The binder covers a mostly helical surface of the cell division protein SepF from Marinitenerispora sediminis, where aromatic and charged side chains lie side by side. Nothing here has been tested at the bench: all structures and effects on binding are computed.

Target sequence: MSITDAESLNSYHTLSQGDPAIRLTKALRYSPHDYQSAVSEISIRYREGRVISIDLSKMNPHQASRLVDFCSGMAAGSHGWIYRITDHAIIITPQG

Starting antibody Fv: VH: EVQLQQSGAELVKPGASVKLSCKASGYTFNIQYIYWVKQRPGQGPEWIGEILAIYGVTKFNEKFKSKATLTVDKSSSTAYIQLSSLTSEDSAVYYCSSDVPISNGNFVAAYWGQGTTLTVSS VL: DVVMTQTPKFLLVSAGDRVTITCKASQSVGNYIAWYQQKPGQSPKLLIYYASTRHTGVPDRFTGSGYGTDFTFTISAVQAEDLAVYFCQQHFNLPLTFGGGTKLEIK

A model of the two together, with the target as the first chain:
Amino acid sequence: MSITDAESLNSYHTLSQGDPAIRLTKALRYSPHDYQSAVSEISIRYREGRVISIDLSKMNPHQASRLVDFCSGMAAGSHGWIYRITDHAIIITPQG
Amino acid sequence: EVQLQQSGAELVKPGASVKLSCKASGYTFNIQYIYWVKQRPGQGPEWIGEILAIYGVTKFNEKFKSKATLTVDKSSSTAYIQLSSLTSEDSAVYYCSSDVPISNGNFVAAYWGQGTTLTVSS
Amino acid sequence: DVVMTQTPKFLLVSAGDRVTITCKASQSVGNYIAWYQQKPGQSPKLLIYYASTRHTGVPDRFTGSGYGTDFTFTISAVQAEDLAVYFCQQHFNLPLTFGGGTKLEIK
Repeated sequence: MSITDAESLNSYHTLSQGDPAIRLTKALRYSPHDYQSAVSEISIRYREGRVISIDLSKMNPHQASRLVDFCSGMAAGSHGWIYRITDHAIIITPQG
Repeated sequence: EVQLQQSGAELVKPGASVKLSCKASGYTFNIQYIYWVKQRPGQGPEWIGEILAIYGVTKFNEKFKSKATLTVDKSSSTAYIQLSSLTSEDSAVYYCSSDVPISNGNFVAAYWGQGTTLTVSS
Repeated sequence: DVVMTQTPKFLLVSAGDRVTITCKASQSVGNYIAWYQQKPGQSPKLLIYYASTRHTGVPDRFTGSGYGTDFTFTISAVQAEDLAVYFCQQHFNLPLTFGGGTKLEIK
């Protein structure tokens, strides 16, 4: 076992244990253009346990608002978390 | 083919409440928004609010926030609007509508129900 | 709220005439404008979205243009079946808002 491998695994495990700032560095980045395809993609990745950073800037504001509402409902129903970073960005995290 | 079938005309007295229905078919109801529009004769339509079927999340035009309640019965693919404390100003045709993808994932209200006429008479 | 000011309110034209309807938004809505046709006793039908894109099945005599605050809807050669009220609608911000409508009649 190399020191690098042990430190990497331990660092990742430590970093992913409920610290939102550390999970953001591992987040899947996604920049949707439309509500329908975003719901499908986000649902799949969220159920896989992925933290997802969503850039809303390429959506019209109404569809972005609808996507935020969907993500909020999904997080609430699954005991996950949602964070609004800016007017154009949210992060969703599964339970943990 | 998407279809939105609305309940029949209503004649009600001032101060009462009424519940109007909108049954959807021909698309995946759970991930769609159903929204409601009020249209009085000689006036432009007014957007009342919308509901996301799967989670029941609602957004309202502030003008209607105390007047209207939106709900969904997912098992019957039916959306509802309840209008309370009715006055003659509530007499209108009420439409339900659904946005569906058109092309390149754009959402526009492409499907409208046939409308429900509400008459509030003293 | 974005106020949509639609003009004219009424048009009386002959078959074959060119019709132009305008909508002005009180603030920029980019190209997030839709146009609807509402025939007597019917619900609105979508004609144009994204300011200029025709919805599936809409005849090419119906066109739209504009960006930002000023939008134009045109019927290049009006037919008798085009008798209706026409509305613009912005779908940029909540609440969604509509123009007051243009009643088109054919003499």

Numbering runs sequentially along each chain. At the start, heavy-chain Leu52, Ile54 and Tyr55 surround target Phe70, while heavy-chain Glu50 and Asp99 form salt bridges with target Arg66. The light chain meets target Asn60, Pro61 and His62.

The first candidate changes heavy-chain isoleucine 31 to glycine and light-chain phenylalanine 92 to tyrosine, and computed binding goes up. Glycine keeps the hydrogen bond to target Tyr35, which comes from the binder's backbone. Tyrosine retains the contact with target Pro61 and the backbone bond with His62, and also reaches Asn60. Either substitution could be responsible, and both carry forward.

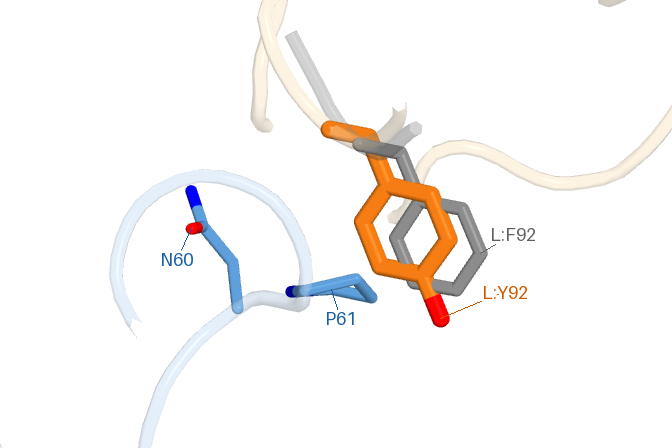
Light-chain phenylalanine 92 to tyrosine, with the old side chain gray, the new one orange and target Asn60 and Pro61 blue. Dashes in these pictures mark polar contacts in a single prediction; the discussion ignores those that don't recur across predictions.

With heavy-chain glycine 31 to tryptophan and aspartate 99 to tyrosine, computed binding goes down sharply. The complex cannot be placed reliably, so the new contacts are unknown. Crowding near target Tyr35 and removing a charged partner of target Arg66 are both plausible causes.

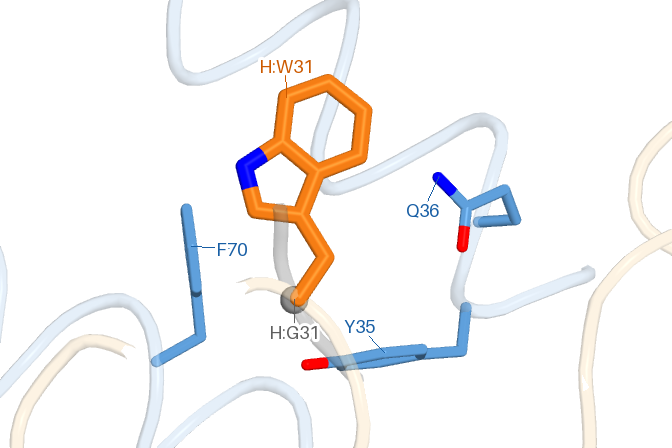
Heavy-chain glycine 31 to tryptophan, laid onto the earlier design's pose beside target Tyr35, Gln36 and Phe70.

Heavy-chain tyrosine 55 to phenylalanine, paired with heavy-chain asparagine 104 to isoleucine, scores below the best design so far. The ring still lies against target Phe70, Gly73 and Met74, while position 104 loses a faint contact with target Asp34. Both substitutions remove polar groups, but the contacts do not clearly explain the decline.

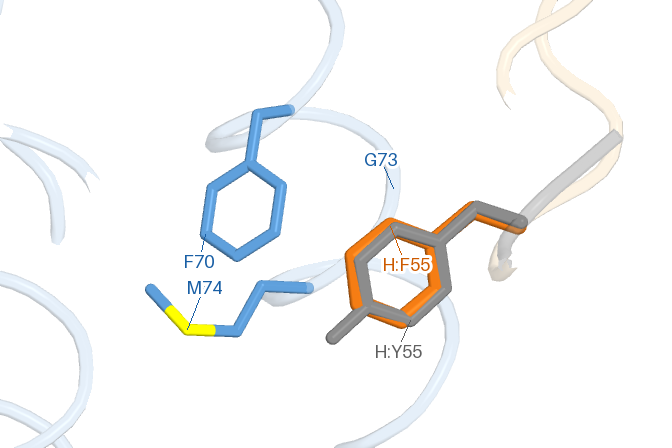
Heavy-chain tyrosine 55 to phenylalanine, with target Phe70, Gly73 and Met74.

Changing heavy-chain tyrosine 33 to methionine and leucine 52 to lysine sends computed binding far down, leaving no dependable model of the complex. The tyrosine normally rests against target Tyr35 and Arg66 and hydrogen-bonds to the arginine's backbone, while the leucine covers target Phe70. Losing the ring and hydroxyl, or bringing charge to a nonpolar patch, could each be costly.

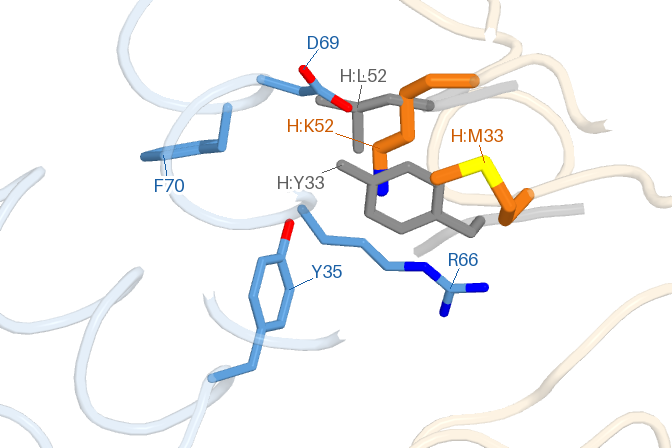
Heavy-chain tyrosine 33 to methionine and leucine 52 to lysine, with target Tyr35, Arg66, Asp69 and Phe70.

Heavy-chain asparagine 30 to threonine scores above the best design so far and is kept. Asparagine only grazes target Phe70, whereas threonine settles against it, probably because its methyl group suits the ring better than an amide does. Neighbouring heavy-chain Phe29 also gains contact with target Tyr35, Gln36 and Val39.

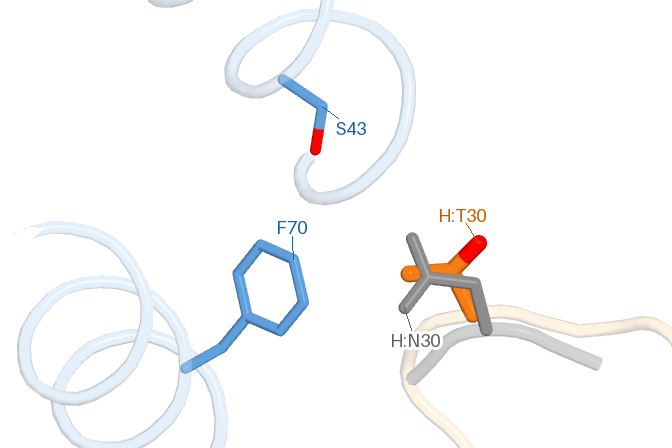
Heavy-chain asparagine 30 to threonine, with target Ser43 and Phe70.

The next candidate changes heavy-chain asparagine 106 to aspartate, and computed binding goes down. Glancing contacts with target Asn60 and Gln63 give way to closer packing against Gln63, and heavy-chain Phe107 reaches target Gln63 and Arg66. However, heavy-chain Phe29 leaves its patch, which may outweigh those gains.

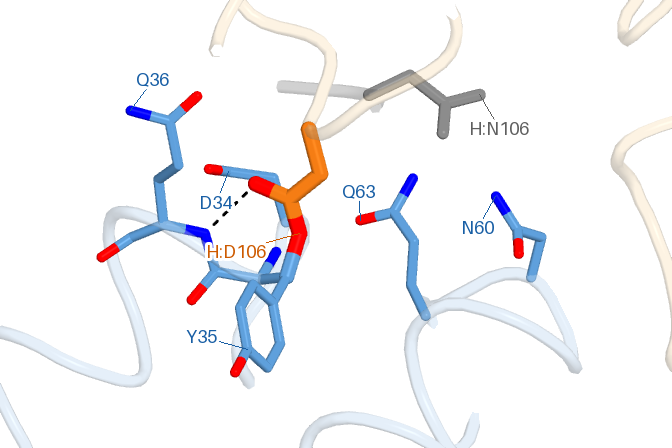
Heavy-chain asparagine 106 to aspartate, with target Asp34, Tyr35, Gln36, Asn60 and Gln63.

Together, heavy-chain glycine 31 to glutamate and light-chain leucine 96 to serine lower computed binding. Position 31 loses its backbone bond to target Tyr35, heavy-chain Phe29 disengages, and the small serine gives up leucine's contact with target His62. The cost cannot be divided between the two substitutions.

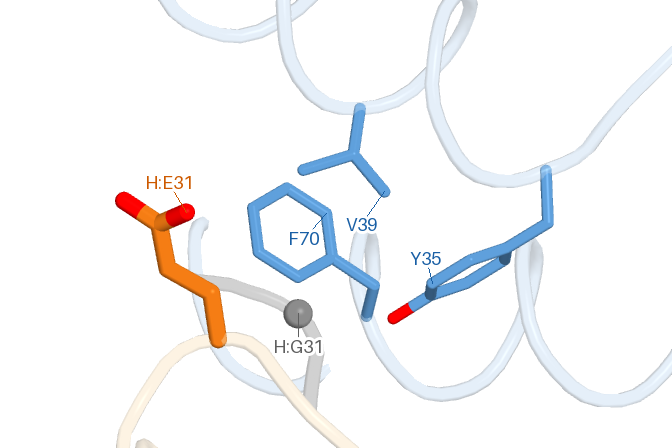
Heavy-chain glycine 31 to glutamate, with target Tyr35, Val39 and Phe70.

A candidate combining heavy-chain tyrosine 55 to arginine, proline 101 to isoleucine and phenylalanine 107 to tyrosine scores far below the best design so far. Its placement is too uncertain to assign contacts. Arginine may suit the nonpolar surface at target Phe70, Gly73 and Met74 poorly, though the other substitutions could disturb packing around target Tyr35 and Gln36.

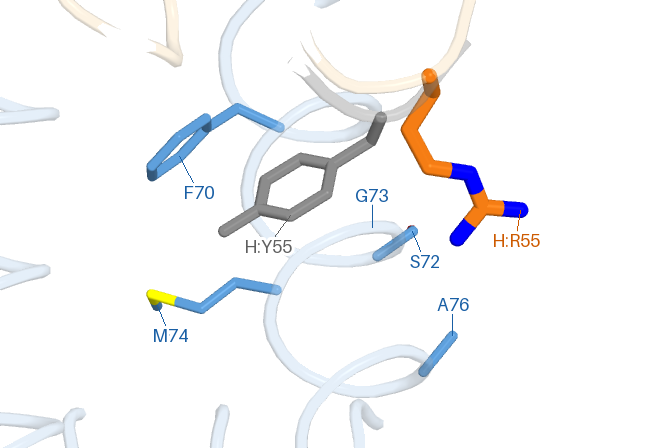
Heavy-chain tyrosine 55 to arginine, with target Phe70, Ser72, Gly73, Met74 and Ala76.

On its own, light-chain leucine 96 to lysine takes computed binding steeply down. Lysine still touches target His62 but brings a positive charge close to target Arg66. Heavy-chain Glu50 also ends up near the like-charged target Asp69, and heavy-chain Phe29 loses its contacts. Repulsion is a likely cause.

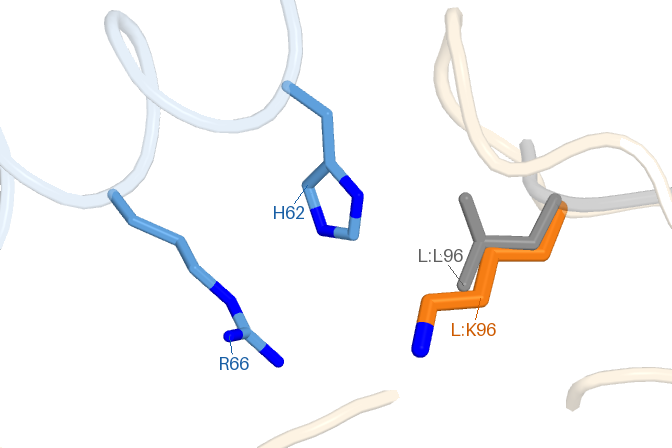
Light-chain leucine 96 to lysine, with target His62 and Arg66.

Heavy-chain tyrosine 35 to arginine, with light-chain tyrosine 92 to phenylalanine and leucine 94 to proline, scores below the best design so far. The light-chain positions keep their contacts with target Asn60, Pro61 and His62. The new arginine replaces a marginal contact with a like charge beside target Arg66, making it the main suspect, although it is not tested alone.

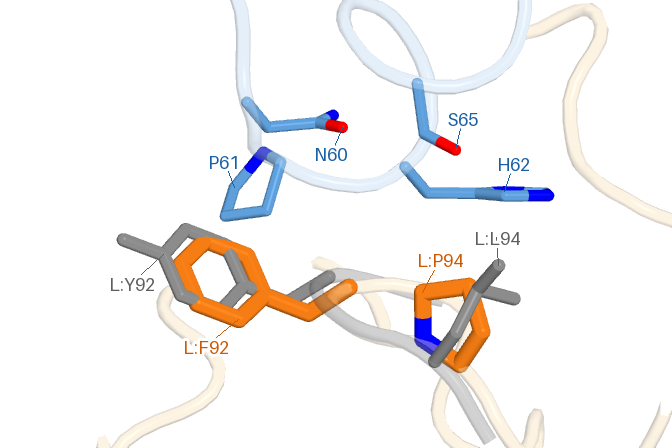
Light-chain tyrosine 92 to phenylalanine and leucine 94 to proline, with target Asn60, Pro61, His62 and Ser65.

After the single substitution of heavy-chain glycine 31 to leucine, computed binding goes far down. The backbone bond to target Tyr35 disappears, leucine merely brushes that residue and target Phe70, and heavy-chain Phe29 comes away. The loop seems to accommodate leucine poorly, though size is not the whole explanation, since the starting isoleucine allows the bond.

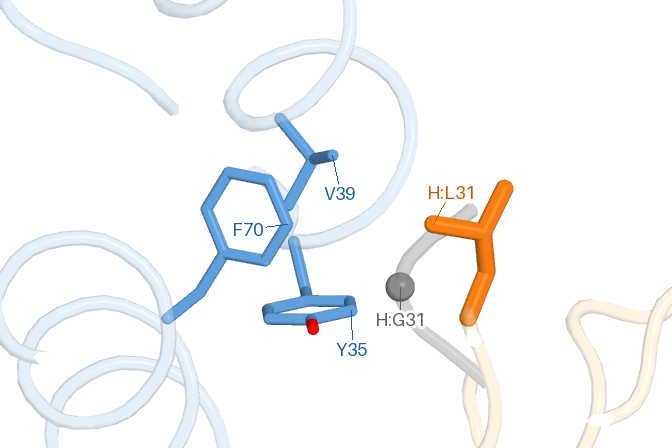
Heavy-chain glycine 31 to leucine, with target Tyr35, Val39 and Phe70.

Changing heavy-chain lysine 59 to leucine brings computed binding down. Leucine lies against target Ser65, Arg66 and Asp69 but cannot form lysine's salt bridge with Asp69. Heavy-chain Phe29 loses target Tyr35 and Val39, and heavy-chain Ile54 loses target Phe70. The added packing apparently fails to repay these losses.

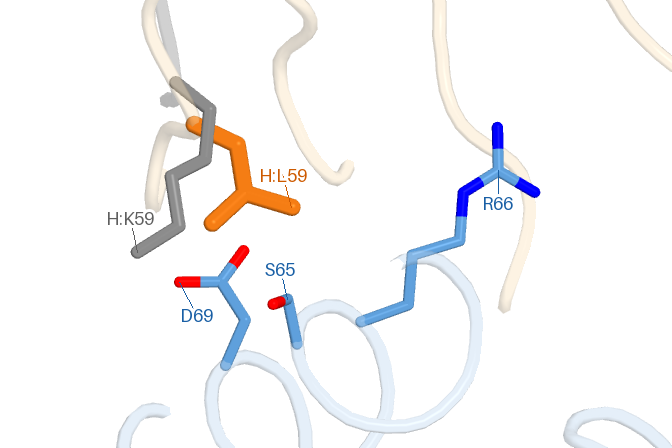
Heavy-chain lysine 59 to leucine, with target Ser65, Arg66 and Asp69.

With heavy-chain valine 57 to isoleucine and light-chain asparagine 93 to lysine, computed binding goes up, and both are retained. The larger isoleucine stays against target Asp69, and lysine rests on target Pro61, which asparagine only skims. A closer fit at either site may offset heavy-chain Phe107 losing target Tyr35 and Gln36.

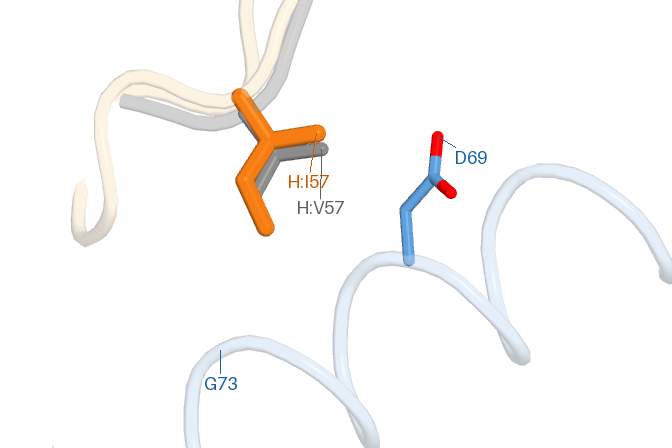
Heavy-chain valine 57 to isoleucine, with target Asp69 and Gly73.

Heavy-chain phenylalanine 29 to tryptophan, glutamate 50 to glutamine and tyrosine 55 to asparagine together score far below the best design so far. Tryptophan makes no lasting contact, and glutamine forfeits the salt bridge to target Arg66. Asparagine bonds to the backbone of target Asp69 and keeps Gly73, but leaves Phe70 and Met74. The binder shifts, gaining contacts at target Asp69 and Arg66 while losing others at Tyr35 and Phe70, so no single cause stands out.

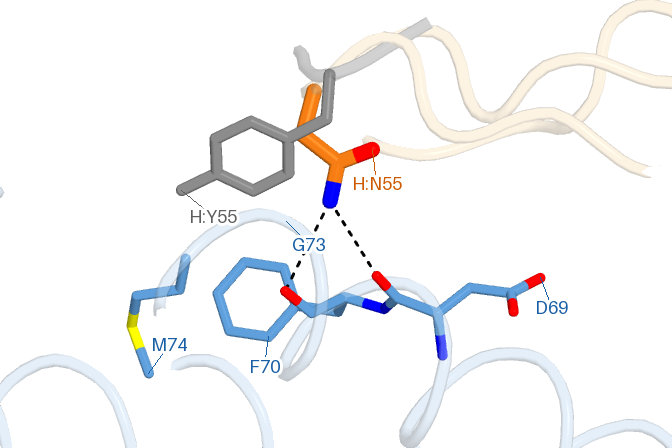
Heavy-chain tyrosine 55 to asparagine, with target Asp69, Phe70, Gly73 and Met74.

Combining heavy-chain tyrosine 27 to phenylalanine and threonine 30 to valine with light-chain leucine 94 to methionine raises computed binding, and all three are kept. Position 27 gives up its hydrogen bond to target Gln36, while valine and methionine maintain contact with target Phe70 and His62, respectively. Heavy-chain Phe107 regains target Tyr35 and Gln36, and light-chain His91 adds a backbone bond to target Asn60. These gains, or a less polar partner for Phe70, may explain the rise.

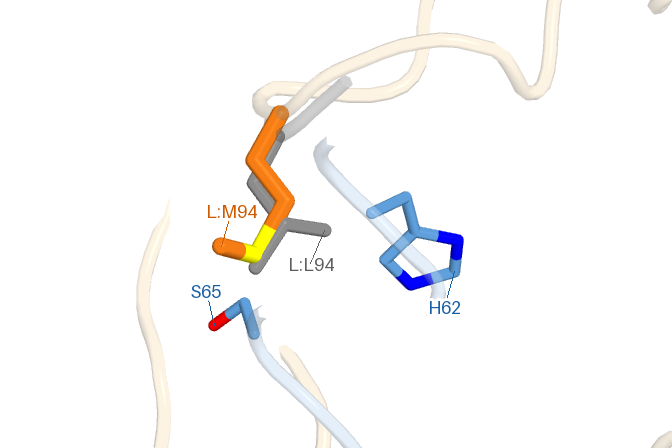
Light-chain leucine 94 to methionine, with target His62 and Ser65.

This candidate is the best overall, with a confidently modelled interface and computed binding far above the start. It carries new heavy-chain Phe27, Val30, Gly31 and Ile57, and light-chain Tyr92, Lys93 and Met94.

Final design: VH: EVQLQQSGAELVKPGASVKLSCKASGFTFVGQYIYWVKQRPGQGPEWIGEILAIYGITKFNEKFKSKATLTVDKSSSTAYIQLSSLTSEDSAVYYCSSDVPISNGNFVAAYWGQGTTLTVSS VL: DVVMTQTPKFLLVSAGDRVTITCKASQSVGNYIAWYQQKPGQSPKLLIYYASTRHTGVPDRFTGSGYGTDFTFTISAVQAEDLAVYFCQQHYKMPLTFGGGTKLEIK

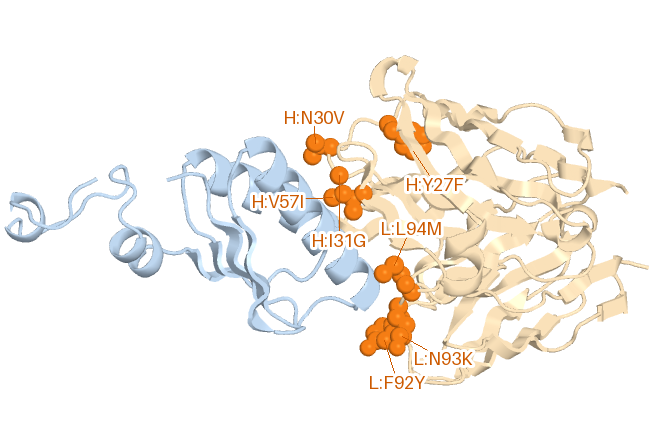
The whole final complex, with the target pale blue, the binder pale orange and side chains that differ from the start as orange spheres.

The predictions favor nonpolar cover for target Phe70 from heavy-chain Val30, Leu52, Ile54 and Tyr55. Around target Tyr35, they favor aromatic rings at heavy-chain positions 29, 33 and 107, with Gly31 supplying a backbone hydrogen bond. The target's charges are best met by their opposites: heavy-chain Glu50 and Asp99 for Arg66, and heavy-chain Lys59 for Asp69. Along target Asn60 to His62, the favored light chain offers an aromatic residue at 92 and nonpolar side chains at 94 and 96.

Single substitutions argue against lysine at light-chain 96, leucine at heavy-chain 31 or 59, and aspartate at heavy-chain 106. With less certainty, the combined candidates also advise against other positive charges near target Arg66, and against charged or small polar side chains facing target Phe70.